Client: The target is a helix-turn-helix domain-containing protein from Paenibacillus.

Target sequence: MINLKNIMVSIGQTIKNYRKKRGWSQEELGHQSGLHTTYIGKLERAEKVCSVEVLAKITESFEVSLTEFFSHIQSPNISESEERLLKITNEIRFMEKKEQERVLKIIELILEGY

Starting binder, the first parent: SPRAAELNWLLYQLAYILAGDNPEADRELDDVLRRFEDRDFDRDPDAAREFQRAILRIVERYRQ

Folding the sequences together gives this model.
């Protein structure tokens, strides 16, 4: 079962671990990623959902891929299913807008079959 | 079924993508997530469908 809160907690803890390995404050990560310091704190404490776009900015600052980022999650594990979904979401982020809309249409058709 | 929860997670993330980093959309998506965060979508199909409708309305409102 996918638990959205557990995903948020796992991602936040992993961001914090990478930041601390760099010796960065939350302010420094904010500077490196182009995000506000307060927002970084909320992500690390799982008080905000970390979108794929935001996660991409953060992992680029750490100079790691999203795949590598998820392979080093150290807190309650994101299931293999959850990890696969996040990787697919990241691939969709790089598609042309027309193809992203096509993916949405496919999802809508699947949901109608429920 | 794990399929409903997986599709809802994907739909939620896709909404962020299609809204193009919009703070108003982000707030609405956060509100929907808080409303449903303790629901078991695989055991409550009505809750799963309600979540889907809420997300799709946000996508329609903010998609670019």
């Amino acid at each position: 079962m996918i638990n959205l809160k557990n995903i948020m907690v796992s991602i936040g803890q992993t961001i914090k671990n990478y930041r601390k390995k760099r010796g960065w404050s939350q302010e420094e990560l904010g500077h490196q990623s182009g995000l506000h310091t307060t927002y970084i704190g909320k992500l690390e404490r799982a008080e905000k959902v970390c979108s794929v776009e935001v996660l991409a900015k953060i992992t680029e600052s750490f100079e790691v891929s999203l795949t590598e980022f998820f392979s080093h999650i150290q807190s309650p594990n994101i299931s293999e299913s959850e990890e696969r979904l996040l990787k697919i979401t990241n691939e969709i982020r790089f598609m042309e807008k027309k193809e992203q809309e096509r993916v949405l249409k496919i999802i809508e058709l699947i949901l109608e079959g429920y | 079924s794990p399929r409903a929860a997986e599709l809802n997670w994907l739909l939620y993330q896709l909404a962020y993508i299609l809204a193009g980093d919009n703070p108003e959309a982000d707030r609405e998506l956060d509100d929907v997530l808080r409303r449903f965060e303790d629901r078991d979508f695989d055991r409550d199909p009505d809750a799963a469908r309600e979540f889907q409708r809420a997300i799709l309305r946000i996508v329609e409102r903010y998609r670019q």

Every structure and every binding effect discussed here is a computer prediction, not a laboratory measurement. The first candidate carries I17R + R49V. What do those two residues do in the parent, and how does the candidate fare?

Consultant: I17, on the binder's first helix, lies against the target's R93 and Q100. R49, on the third helix, only grazes the target's Y114. The candidate scores below the parent in the predictions, so neither swap is kept. The model gives no trustworthy placement for either new side chain. One plausible factor is charge: R17 would bring a positive group towards the target's R93, also positive. The two swaps came together, so their effects can't be separated.

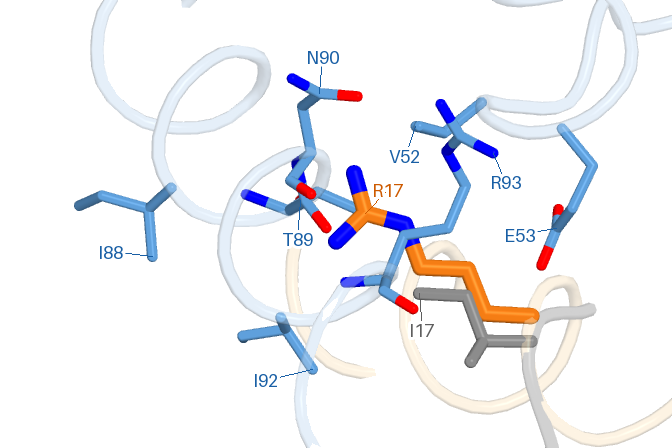
Close-up of I17R laid onto the earlier design's pose, with the old side chain gray, the new one orange and target residues including I92 and R93 blue. Each close-up shows one of several predicted models, with close polar atoms joined by dashes; only those that persist from model to model count as bonds in the text.

Client: Next is N8L, also on the first helix. What does N8 contribute?

Consultant: N8 has no steady contact with the target. With leucine there, computed binding goes up, and L8 joins the parent. The new side chain rests against the target's L111, and the binder's A4 gains contact with Y114. A likely reason is that a greasy side chain suits a greasy neighbour better than polar asparagine does.

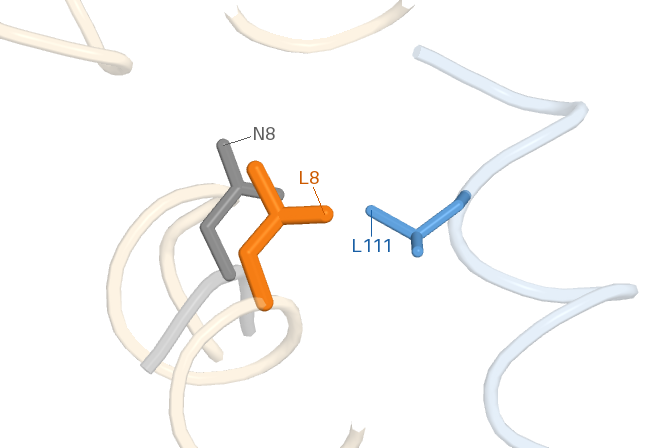
Close-up of N8L beside the target's L111.

Client: Position 17 comes up again, this time as I17L. That keeps the size and greasiness and changes only the branching. Does it matter?

Consultant: In the current parent, I17 touches the target's I92 and R93. The leucine version is expected to be a stronger binder, so L17 is carried forward. It keeps both contacts and adds V52, E53 and Q100. Elsewhere, W9 gains an H-bond to T89, and L10 now meets T89 and I107. Leucine's different shape probably lets it touch more of this surface.

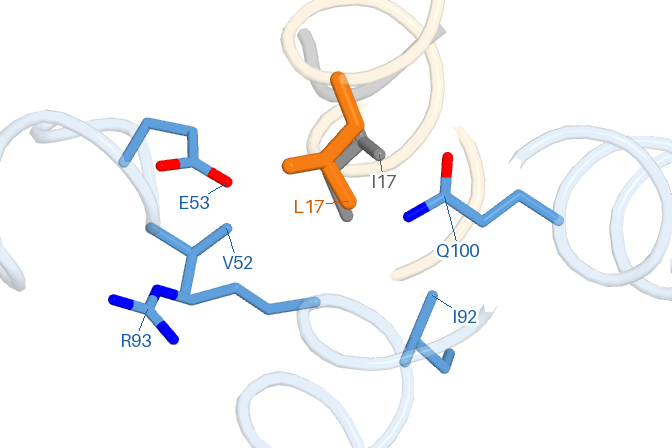
Close-up of I17L among the target's V52, E53, I92, R93 and Q100.

Client: Now the second helix, with L33R. What is L33 doing?

Consultant: It sits against V49, in a target loop. The arginine candidate is predicted to be harmful, and the parent keeps L33. R33 actually touches more residues, namely L4, M8 and V49, so counting neighbours would mislead here. Those neighbours are all greasy and offer a positive charge no partner, which may be part of the problem. The candidate also loses W9's H-bond to T89, L7's contact with Y114 and L14's contact with I92.

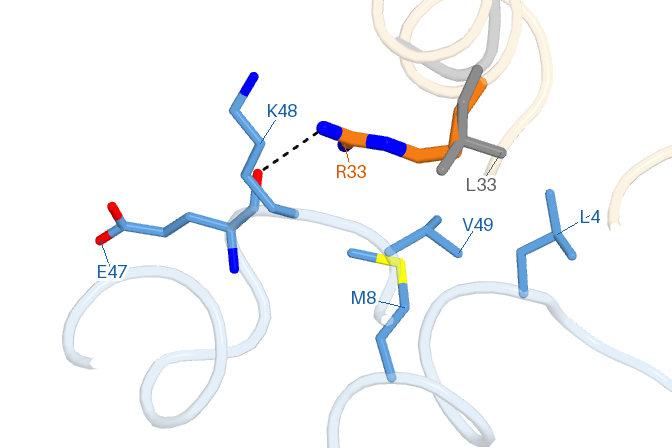
Close-up of L33R near the target's L4, M8, K48 and V49.

Client: The next candidate pairs R3S + A4I at the start of the binder. What do those residues touch?

Consultant: R3 makes only slight contact with the target's Y114, while A4 rests against that same tyrosine. The pair is predicted to be harmless but no gain: it scores level with the parent, which stays unchanged. S3 has no steady contact, and I4 still meets Y114. L10 loses its contact with T89, though the contacts don't show whether that offsets any benefit from the larger I4.

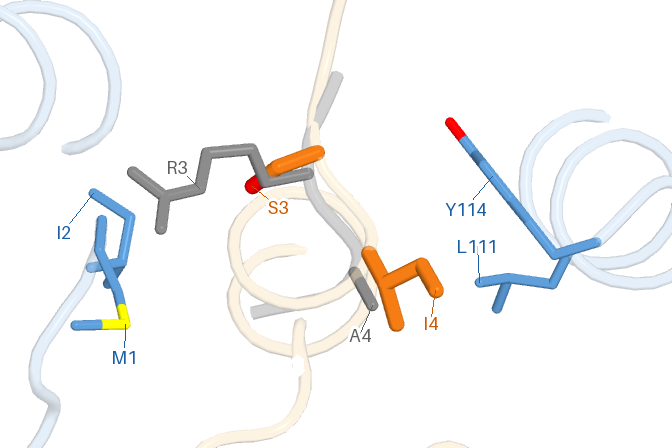
Close-up of R3S and A4I near the target's M1, I2, L111 and Y114.

Client: Q13N is a modest swap on paper: the same amide group on a shorter side chain. What does Q13 do?

Consultant: Its side chain H-bonds to the backbone of the target's V52 and also lies against T89. With asparagine, computed binding falls a long way, and Q13 stays in the parent. N13 has no reliable modelled position, so its contacts can't be read. The simplest inference is that the shorter side chain doesn't reach as well.

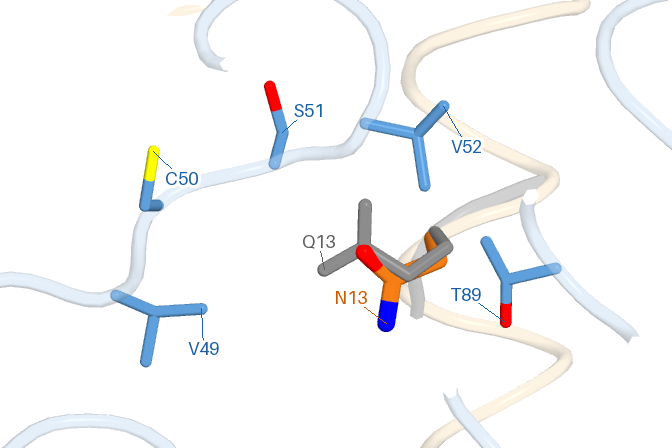
Close-up of Q13N near the target's V49, C50, S51, V52 and T89.

Client: W9H trades one aromatic ring for a smaller, more polar one. What is at stake there?

Consultant: W9, on the first helix, touches the target's L4, I7, V49 and L85, and H-bonds to T89. The histidine candidate is expected to be a far weaker binder, so the parent retains W9. The model doesn't place H9 dependably. Histidine probably offers too little greasy surface for this mostly greasy group of residues.

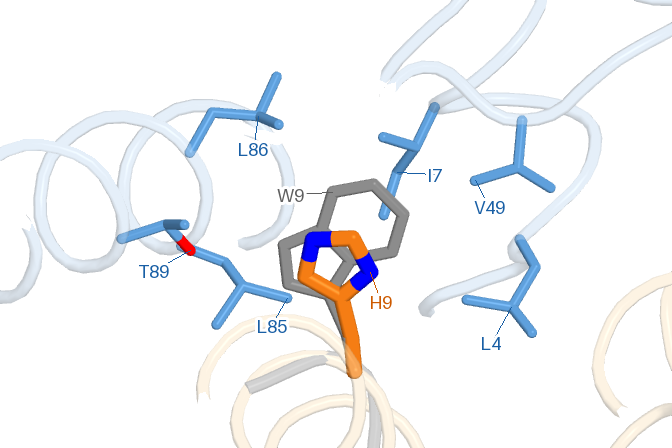
Close-up of W9H near the target's L4, I7, V49, L85 and T89.

Client: Over to the third helix, with Q52T + L56V. Both side chains get smaller. What do the old ones touch?

Consultant: Q52 meets L111, and L56 meets L104 and E108. The pair scores above the parent in the predictions, and both swaps are carried forward. T52 touches E108 as well as L111, while V56 keeps E108 but loses L104. Elsewhere, Q13 gains an H-bond to the backbone of C50, A5 reaches N3 and W9 reaches I11, but E6 loses I2 and L7 loses Y114. With gains and losses mixed, the contacts don't settle the reason, and neither swap can claim the credit alone.

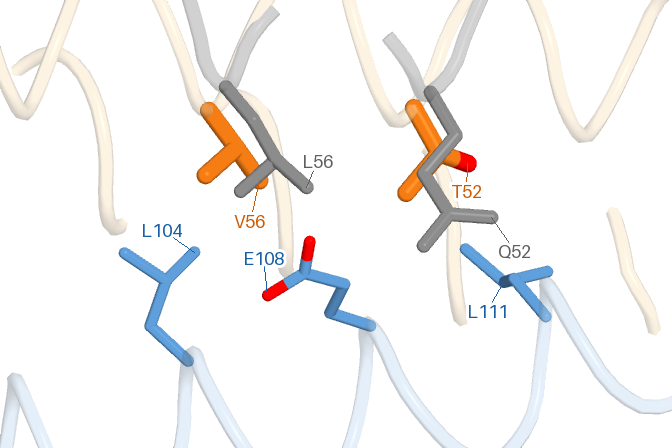
Close-up of Q52T and L56V near the target's L104, E108 and L111.

Client: L14V removes just one carbon from the first helix. What surrounds L14?

Consultant: The target's I92, Q100, V103 and L104. Despite the small change, computed binding drops sharply, and L14 stays. V14 loses V103 but holds the other three. Y16 also loses its contact with V49 and its H-bond to that residue's backbone. The smaller valine probably fills this greasy site less well.

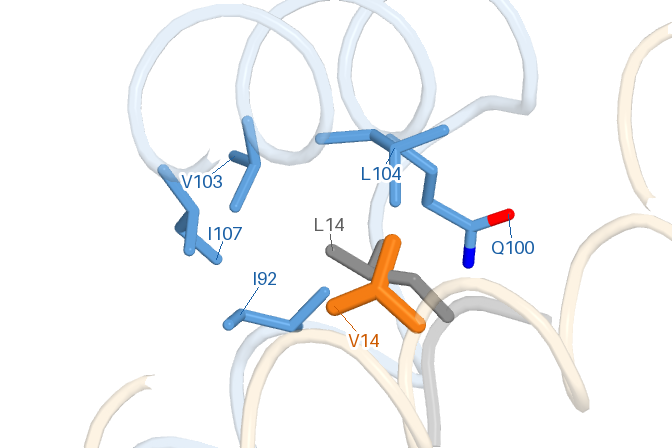
Close-up of L14V near the target's I92, Q100, V103 and L104.

Client: A5M + E6D enlarges one side chain and shortens its neighbour. What are the two doing now?

Consultant: A5 touches the target's N3. E6 H-bonds to S81 and lies against L85. The double swap is predicted to be strongly harmful, and the parent keeps both residues. M5 adds contacts with I2 and L4, yet D6 loses the H-bond to S81. Aspartate's shorter side chain may explain that loss, but the pair doesn't reveal which swap costs more.

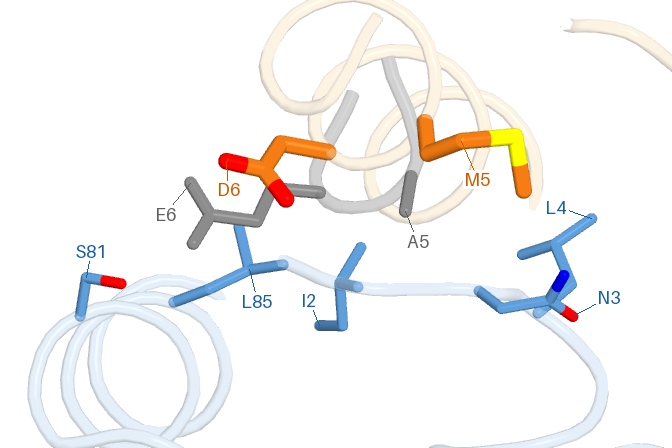
Close-up of A5M and E6D near the target's I2, N3, L4, S81 and L85.

Client: A4I returns, now with R57G on the third helix. What do A4 and R57 touch in this parent?

Consultant: A4 touches Y114, and R57 has no steady target contact. This candidate is predicted to be helpful, so I4 and G57 both enter the parent. I4 keeps Y114 and adds N3, while G57 still touches nothing. In the loop after the second helix, F41's backbone now H-bonds to N3, and D42 H-bonds to Y114. The bulkier, greasy I4 may help, but A4I paired with R3S brought no gain, so its own effect remains open.

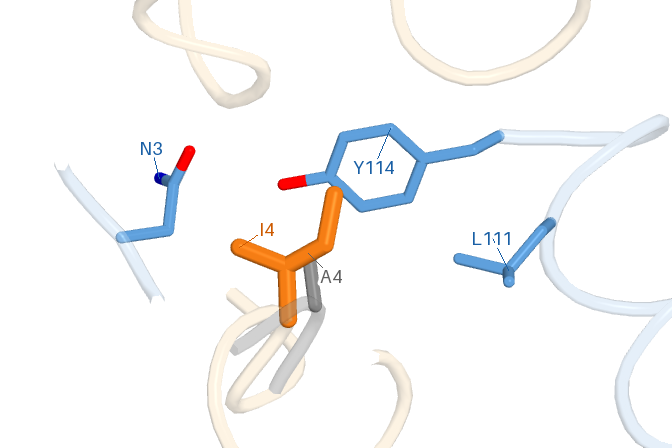
Close-up of A4I near the target's N3, L111 and Y114.

Client: Next is R3L + E37Y, with both positions in binder loops. Do the old residues matter?

Consultant: Not much by contact: R3 has no steady one, and E37 only skims M1 and I2. The candidate scores below the parent in the predictions, so both swaps are dropped. L3 still finds no partner. Y37 does, resting on K5 and H-bonding to the backbone of A46. But D26 loses its salt bridge with K48, and losing that attraction between opposite charges may outweigh the new contacts.

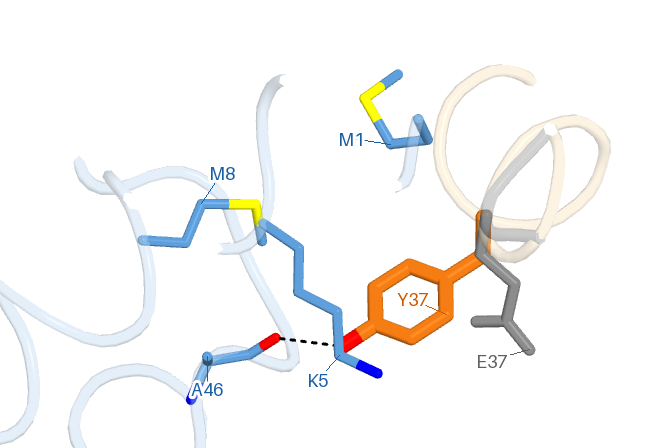
Close-up of E37Y near the target's M1, K5, M8 and A46.

Client: T52A tests the threonine that arrived earlier. What does T52 hold on to?

Consultant: The target's E108 and L111. With alanine, the candidate is expected to be a much weaker binder, so T52 stays. A52 loses E108 and keeps only a trace of contact with L111, as might be expected from a smaller side chain. R3 gains a salt bridge with E82, but that evidently doesn't rescue the score.

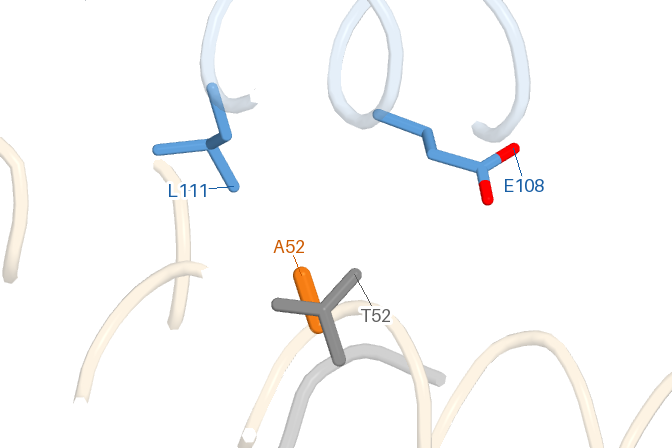
Close-up of T52A near the target's E108 and L111.

Client: Q13F puts a large aromatic ring where the glutamine sits. What would it replace?

Consultant: Q13's side chain now H-bonds to the backbone of both C50 and V52, and touches S51 and T89. Computed binding goes far down with phenylalanine, and the parent keeps Q13. F13 does rest against V52 and T89, but its side chain can't form H-bonds like those. That loss of polar pairing is the likeliest reason.

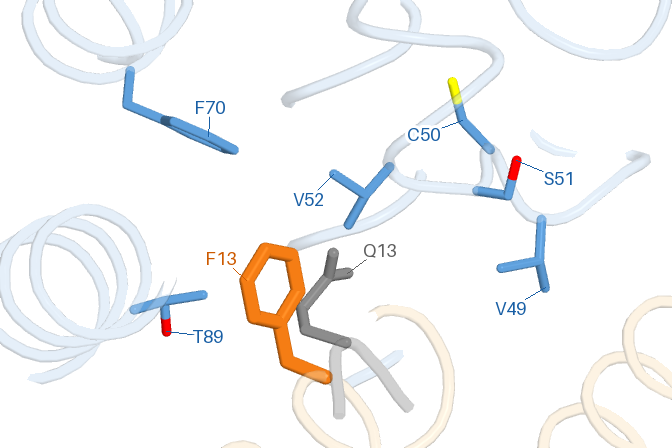
Close-up of Q13F near the target's C50, S51, V52 and T89.

Client: L17R + E37F returns to two familiar positions. What do L17 and E37 touch at this stage?

Consultant: L17 lies against I92, R93 and Q100, while E37 just brushes M1 and I2. The pair is predicted to be very harmful, so neither swap is adopted. Neither new side chain is placed with confidence. R17 would again bring positive charge towards R93, a plausible cause, though F37's share is unknown.

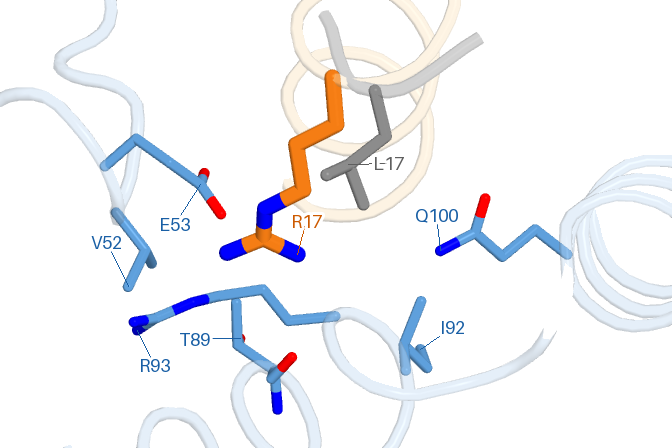
Close-up of L17R laid onto the earlier design's pose, near the target's V52, E53, I92, R93 and Q100.

Client: And L14M? Methionine is also greasy, and close to leucine in size.

Consultant: L14 still touches I92, Q100, V103 and L104. The methionine candidate nevertheless scores far below the parent in the predictions, and L14 remains. M14 touches the same four residues, and L11 even gains L111. The contacts don't explain this result.

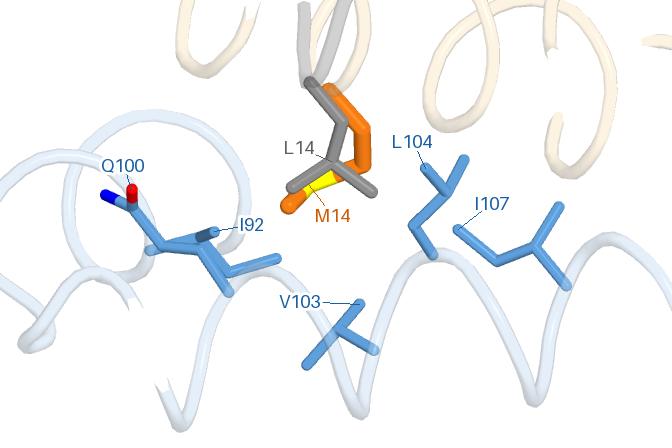
Close-up of L14M near the target's I92, Q100, V103 and L104.

Client: So which design ends up on top?

Consultant: The parent carrying A4I, N8L, I17L, Q52T, L56V and R57G. Its computed binding is far above that of the starting design.

Best design overall: SPRIAELLWLLYQLAYLLAGDNPEADRELDDVLRRFEDRDFDRDPDAAREFTRAIVGIVERYRQ

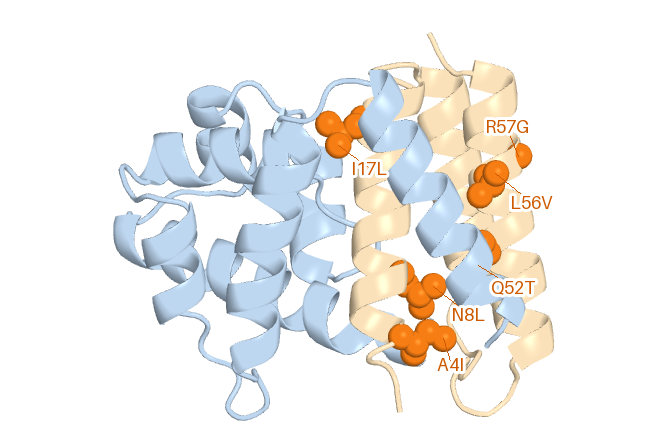
The whole final complex, with the target pale blue, the binder pale orange and the side chains that differ from the start shown as orange spheres.

Client: What, then, does this target want from a binder?

Consultant: The predictions favor a first helix that carries most of the interface, with greasy side chains over the target's greasy patches. Position 9 wants tryptophan rather than histidine. Position 14 wants leucine specifically, since both valine and methionine score far worse. Position 17 favors leucine over isoleucine, and arginine does badly there in both pairs that include it. Position 8 favors leucine over asparagine.

Greasiness isn't the answer everywhere. Position 13 needs glutamine, long enough and polar enough to H-bond to the backbone of C50 and V52; asparagine and phenylalanine both fail in the predictions. On the second helix, position 33 should stay leucine rather than arginine. Nearby, D26 and D30 pair with the target's K48, so acidic residues look sensible there, though neither was swapped.

On the third helix, threonine at 52 clearly beats alanine, but its advantage over glutamine was seen only alongside L56V. Doubt also remains over isoleucine at 4, which was neutral in one pair and part of a gain in another, and over A5 and E6, which were changed only together. Above all, the predictions advise against placing positive charge near R93, shortening Q13, or trusting a new contact to mean a better binder.